Side-chain changes in a minibinder against a cyanobacterial peptidoglycan-binding domain

A binder for this site has to cover a surface on which greasy and charged groups lie side by side. Leucines and aromatic rings are interspersed with lysines, arginines and acidic residues, partly on helices and partly on a long loop, so burying the nonpolar groups risks taking water away from the charges next to them. The target is a peptidoglycan-binding domain-containing protein from Nostocales, possibly a single domain of it, and the binder is a helical minibinder of 82 residues. Nothing here has been tested at the bench, and all structures and changes in binding are a model's predictions.

Target sequence: MTRLHIELIENEASTKLISKVLEMFRDRPRTNESVYKLIDSKSKHTGKPIISVETDSNEIIDFLQNNHSGGRILTNEEYEAHTSLSKGDKGSDVLSLKRNLYEKGYYHYNPDFLSYDLRDIKITFDEDTELAVKDFQRANGLPVTGIANEETREKLTES

Starting binder sequence: SEARRRRVRKMEELAEEAYREAKKKKFKDLQDLSFFVLEYFDRALSYAESEDERQIAQRIFERLVERIIELPMYKELRRREQ

Structure prediction before any mutation:
Amino acid sequence: MTRLHIELIENEASTKLISKVLEMFRDRPRTNESVYKLIDSKSKHTGKPIISVETDSNEIIDFLQNNHSGGRILTNEEYEAHTSLSKGDKGSDVLSLKRNLYEKGYYHYNPDFLSYDLRDIKITFDEDTELAVKDFQRANGLPVTGIANEETREKLTES
Amino acid sequence: SEARRRRVRKMEELAEEAYREAKKKKFKDLQDLSFFVLEYFDRALSYAESEDERQIAQRIFERLVERIIELPMYKELRRREQ
Repeated sequence: MTRLHIELIENEASTKLISKVLEMFRDRPRTNESVYKLIDSKSKHTGKPIISVETDSNEIIDFLQNNHSGGRILTNEEYEAHTSLSKGDKGSDVLSLKRNLYEKGYYHYNPDFLSYDLRDIKITFDEDTELAVKDFQRANGLPVTGIANEETREKLTES
Repeated sequence: SEARRRRVRKMEELAEEAYREAKKKKFKDLQDLSFFVLEYFDRALSYAESEDERQIAQRIFERLVERIIELPMYKELRRREQ
């Protein structure tokens, strides 16, 4: 099973790329072809979408490695640098993280009534978020870094 | 400009939608309601192209919050969490 991370830079080329991968998966005769999965994230450096394609299909892997016009393949190290969430980060991904921590009982967000977070219009990964991530990591046998890396985020969204 | 006015109108429409949906929805607790409003606020911020427009979105949603705290649903949630 291989996971490739592709930063989607140009909208039209990116749409064509995704459509072609889905076409390859659906239109080919299937024997024992295994799971294909799209995972969406966003680069905190560029704001561009990142898709992660998880497959054991050599055909899809070869296609993506040779046909990613309008996108850029990221190494695993680059992917973590673009997508890990840590103190000071902001945006929709941070809001989702806080909600997931809250749902699991690790983040006791006390909204003394929304005005605090509305004043910080950036929806910020604050010190309380960092402590909640550390508590979650400790309870789940993950490295206790306070950084919501891919493994942490995936573990957090498990039932 | 006209484009700016359209973006601000979208923010206002989102706040009104949030208010209508808040009246229909049952929330687990104050934190659930807070995330509901913040998610709409985040959508409104996606239309902003300047700091001034982000502050406009903030003021629109502060007014939304003032309306929500007057709802019977909010008062019930507040009572349960005290």

In the starting design, the binder's second helix lies along the target's Ser92, Leu95, Lys98, Arg99 and Tyr102 and also reaches Leu118. The binder loop before it meets the target's Tyr102 and Glu103, while the third helix touches the target's Phe113, Leu114 and Arg119. Each step makes one mutation in the binder and is compared with the best design so far, which is initially the starting design.

Step 1 is F35Q, and computed binding goes down sharply. The binder's Phe35, on the second helix, sits among the target's Leu95, Lys98, Arg99 and Tyr102, where its ring can meet both the nonpolar groups and the hydrocarbon stems of the basic residues. With glutamine, the model cannot place the binder reliably. A flexible amide is probably a poor substitute for that broad nonpolar face, and the mutation is dropped.

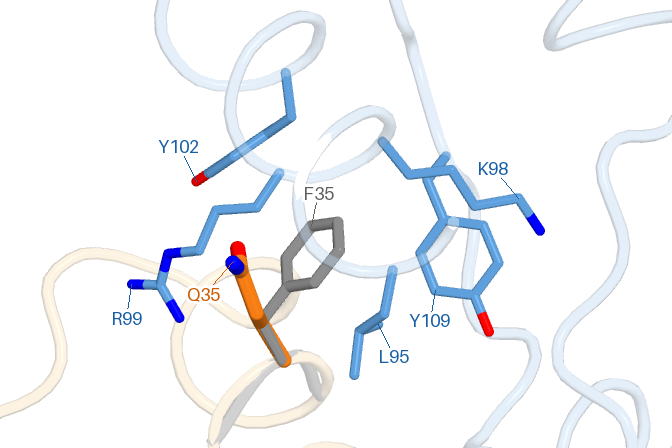
F35Q, overlaid on the earlier pose, with the target's Leu95, Lys98, Arg99, Tyr102 and Tyr109; in the close-ups the old side chain is gray, the new one orange and the target's residues blue. Dashes in these pictures mark polar contacts in a single prediction; some don't hold up in repeat predictions, and the text doesn't count them.

In step 2, D42P comes out far behind in the prediction. The binder's Asp42, further along the same helix, forms a hydrogen bond with the target's Ser92 and rests against Leu95. The proline variant has no dependable docking arrangement. Proline removes the carboxylate and also the backbone NH that a helix uses, so either loss could contribute. Asp42 stays.

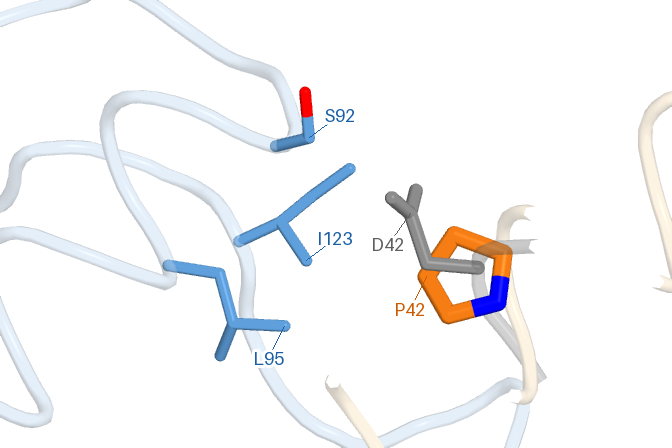
D42P beside the target's Ser92, Leu95 and Ile123.

Step 3 introduces L45Y, and predicted binding is weaker. Leu45, also on the binder's second helix, has no consistent contact with the target, and the variant's placement is uncertain. A bulky ring may be hard to accommodate at the rim of the interface, although no contact demonstrates this. Leucine is retained.

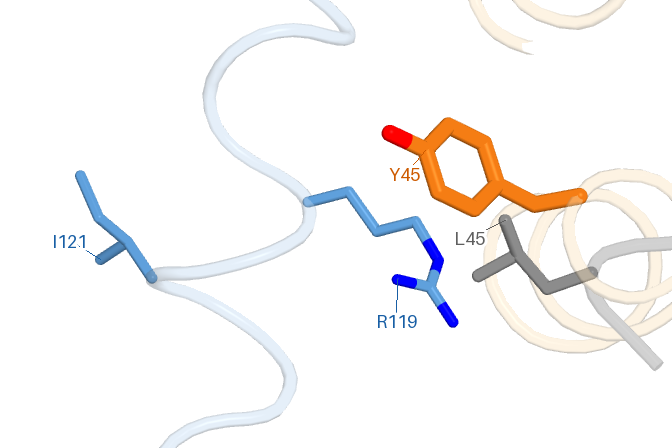
L45Y with the target's Arg119 and Ile121.

With F35L in step 4, predicted binding is much weaker. Leucine keeps the position nonpolar, yet no well-defined complex replaces the one in which the binder's Phe35 touches the target's Leu95, Lys98, Arg99 and Tyr102. Together with the glutamine result, this suggests that the size and flatness of the ring matter as well as its greasiness. The mutation is discarded.

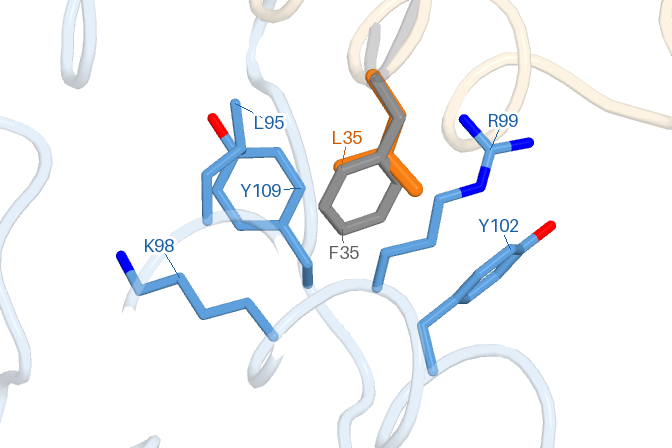
F35L, superposed on the earlier pose, with the target's Leu95, Lys98, Arg99, Tyr102 and Tyr109.

Step 5, D32N, comes out behind in the prediction. The binder's Asp32, near the start of the second helix, forms a salt bridge with the target's Arg99. Asparagine has nearly the same shape but no charge, and with it the binder's position becomes doubtful. The negative charge therefore seems useful in this arrangement, and aspartate is kept.

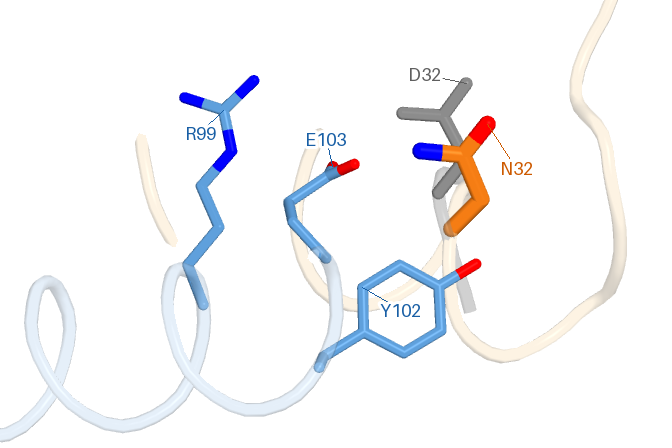
D32N near the target's Arg99, Tyr102 and Glu103.

In step 6, Y74L leaves computed binding about level. Neither tyrosine nor leucine at this position on the binder's fourth helix holds a lasting contact with the target, so the exchange has little to gain or lose at the interface. It is not carried forward.

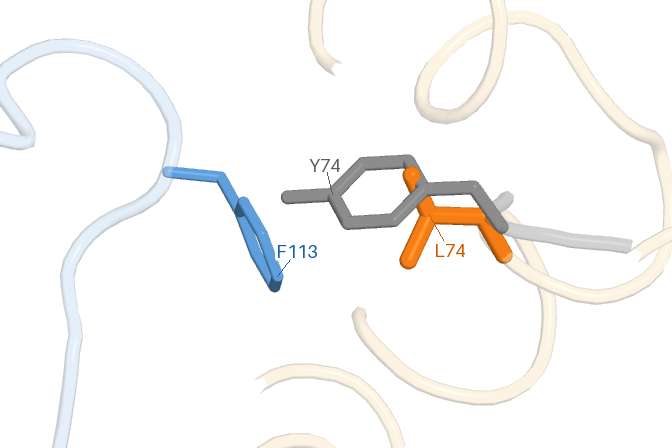
Y74L with the target's Phe113.

Step 7 makes the mutation E51R, and computed binding falls steeply. Glu51, on the binder's third helix, has no regular partner on the target, and the arginine variant cannot be docked with any certainty. The contacts do not explain the loss. Reversing the charge might disturb the binder itself or its approach to a site rich in basic residues. Glu51 remains.

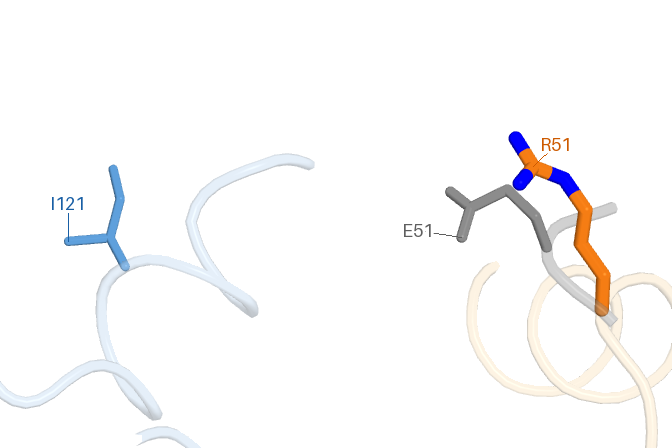
E51R with the target's Ile121.

After L45V in step 8, predicted binding is essentially unchanged. The valine just grazes the target's Ile121, where leucine had no settled contact. Elsewhere, the binder's Gln58 gains a hydrogen bond to the backbone of the target's Arg119, and its Glu62 gains close contact and a salt bridge with the same arginine, while its Phe41 loses touch with the target's Leu118. These changes may offset one another. Position 45 appears to accept a smaller side chain more readily than the larger tyrosine, but valine is not adopted.

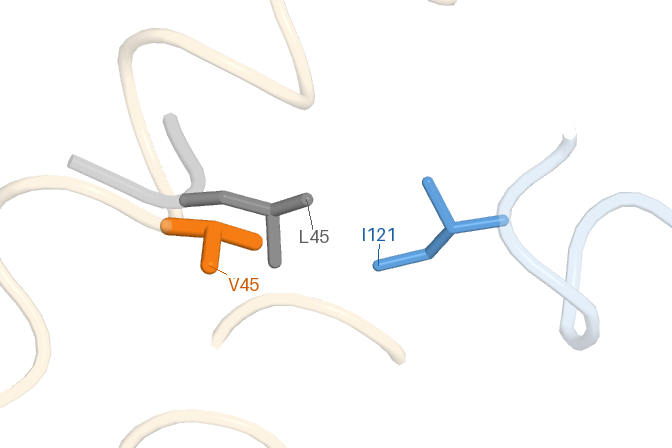
L45V next to the target's Ile121.

Step 9 tries F35M, which finishes far behind in the prediction. Methionine is nonpolar and flexible, but in place of the ring that lay among the target's Leu95, Lys98, Arg99 and Tyr102 it yields no trustworthy complex. Glutamine, leucine and methionine all lack an aromatic face, which is the simplest reading of their shared result. The binder keeps Phe35.

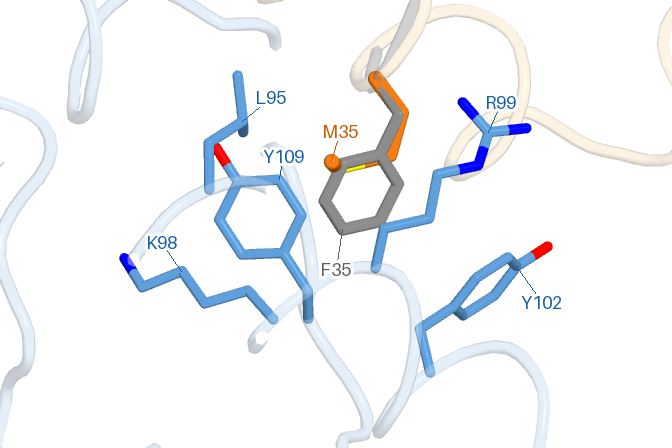
F35M, overlaid on the earlier pose, with the target's Leu95, Lys98, Arg99, Tyr102 and Tyr109.

Step 10 is E62R, and computed binding goes up. Glu62, on the binder's third helix, only brushes the target's Leu118, whereas the arginine lies against Tyr116 in the target's long loop. The binder's Val37 also comes into contact with the target's Phe113. Arginine's long stem and flat, positive tip suit an aromatic neighbor, and this may help to hold the loop against the binder. The E62R variant becomes the best design so far and the basis for what follows.

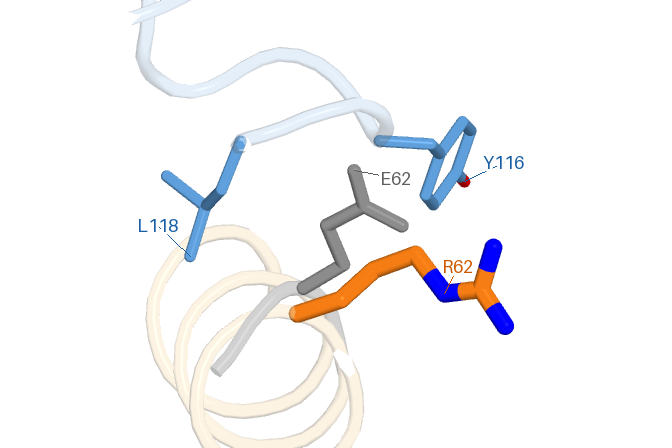
E62R with the target's Tyr116 and Leu118.

In step 11, Q55L makes no appreciable difference to predicted binding. Position 55, on the binder's third helix, stays clear of the target with either side chain, so the added nonpolar surface has no partner there. The mutation is set aside.

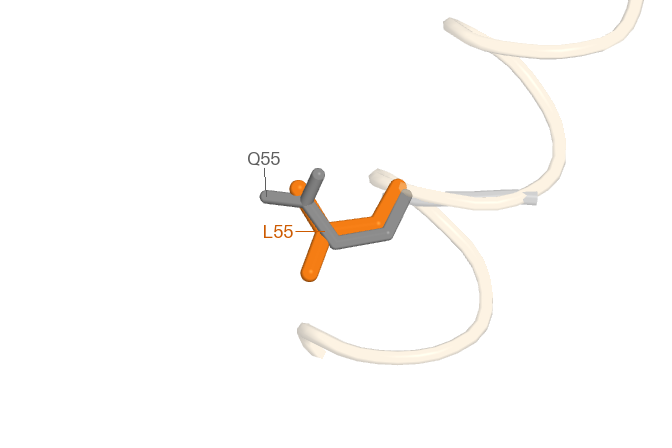
Q55L, with the previous binder superposed on the new pose and no target residue near enough to be drawn.

Step 12 brings D42L, and predicted binding is far weaker. In the best design so far, the binder's Asp42 forms a hydrogen bond with the target's Ser92 and also touches Leu95 and Ile123. Despite those nonpolar neighbors, leucine leaves the binder without a reliable position. Because leucine suits a helix well, the loss of the carboxylate is a more economical explanation for both this result and the proline one than helix damage alone. Aspartate is again retained.

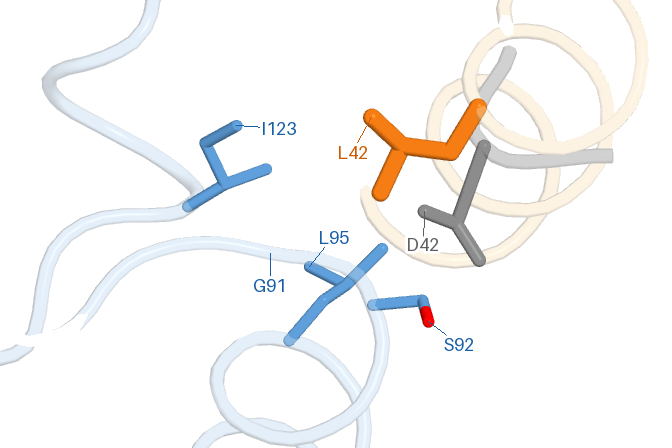
D42L among the target's Gly91, Ser92, Leu95 and Ile123.

With E66Q in step 13, computed binding holds roughly steady. Glu66, on the binder's third helix, has no persistent contact, and the glutamine reaches the target's Tyr116. That residue is already engaged by the binder's Arg62, so a further touch may add little. The mutation is not kept.

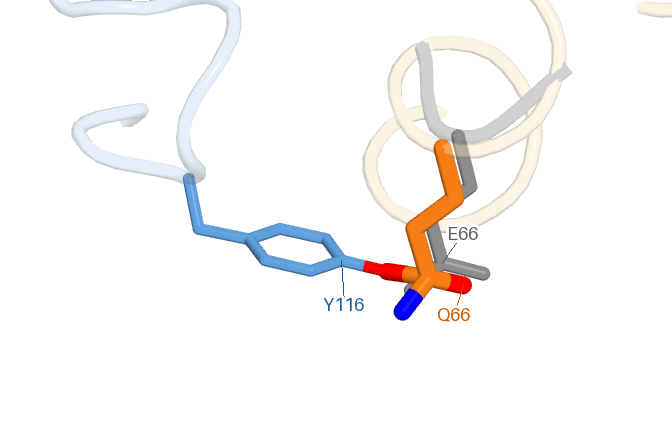
E66Q beside the target's Tyr116.

Step 14, K28M, lowers computed binding by a wide margin. Lys28, in the binder loop before the second helix, forms a salt bridge with the target's Glu103. Methionine offers a similar reach without the charge, and the model no longer settles on a clear complex. The ion pair probably helps to anchor this end of the interface, and lysine stays.

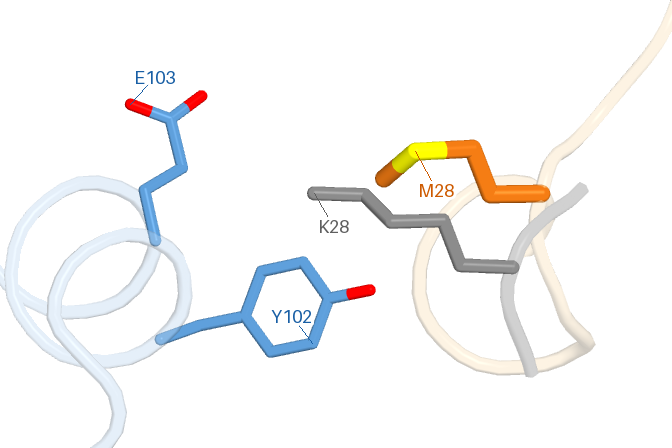
K28M with the target's Tyr102 and Glu103.

In step 15, Y74F comes out ahead in the prediction. In the design carrying E62R, the binder's Tyr74 touches the target's Leu114. The phenylalanine instead meets the target's Phe113, and the binder shifts on the surface. Its Gln31 gains hydrogen bonds to the target's Lys122 and the backbone of His108, along with a contact with Asn110, while its Asp42 leaves the target's Ser92 and Leu95. A ring without a hydroxyl may fit the nonpolar loop better, and the neutral result for leucine would agree with a need for a ring, although that step preceded E62R. With the whole binder moving, the gain cannot be assigned to one contact. Y74F is kept.

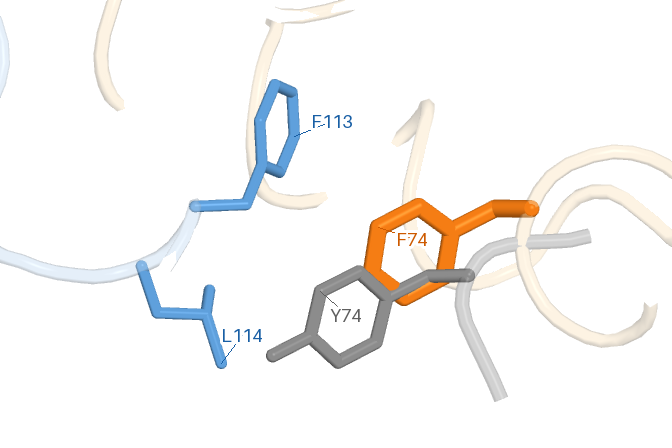
Y74F with the target's Phe113 and Leu114.

The best design overall is E62R+Y74F, and its predicted binding is much stronger than that of the starting design, with a confidently modelled interface.

Final binder sequence: SEARRRRVRKMEELAEEAYREAKKKKFKDLQDLSFFVLEYFDRALSYAESEDERQIAQRIFRRLVERIIELPMFKELRRREQ

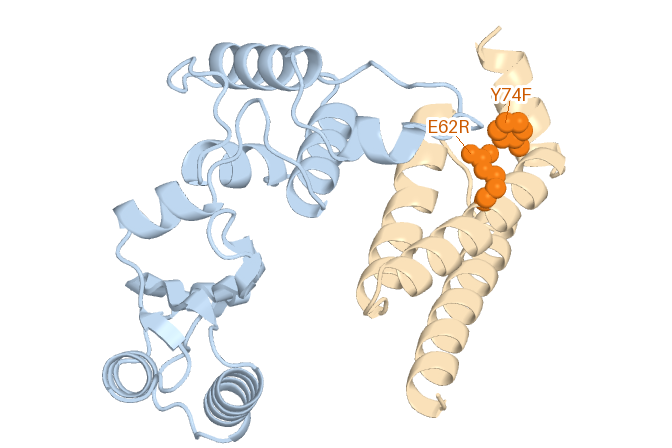
The whole final complex, with the target in pale blue, the binder in pale orange and the side chains that differ from the start as orange spheres.

For this target, the predictions favor a helix that presents an aromatic ring flanked by charges. The binder's Phe35 ends up surrounded by the target's Leu95, Lys98, Arg99, Tyr102, Tyr107 and Lys122, with the binder's Leu38 filling the adjacent space. A basic residue at binder position 28 and acidic residues at 32 and 42 are preferred to the uncharged replacements tried, though those comparisons precede the shift and the partners depend on the pose. In the final complex, the binder's Lys28 and Asp32 lie against the target's Tyr102, with Asp32 close to the like charge of Glu103. The binder's Glu39 pairs with the target's Arg99, and its Asp42 now pairs with Arg119.

On the target's long loop, the predictions favor nonpolar cover for Phe113, supplied by the binder's Phe74 together with Leu33, Val37, Val65, Ile68 and Ile69. They also favor arginine at binder position 62, which lies against the target's Tyr116 and forms a hydrogen bond with the backbone of Leu114. They disfavor giving up the ring at position 35, removing the charges at 28, 32 or 42, placing tyrosine at 45 and reversing the charge at 51, and they show no benefit from leucine at 55, where the target is out of reach.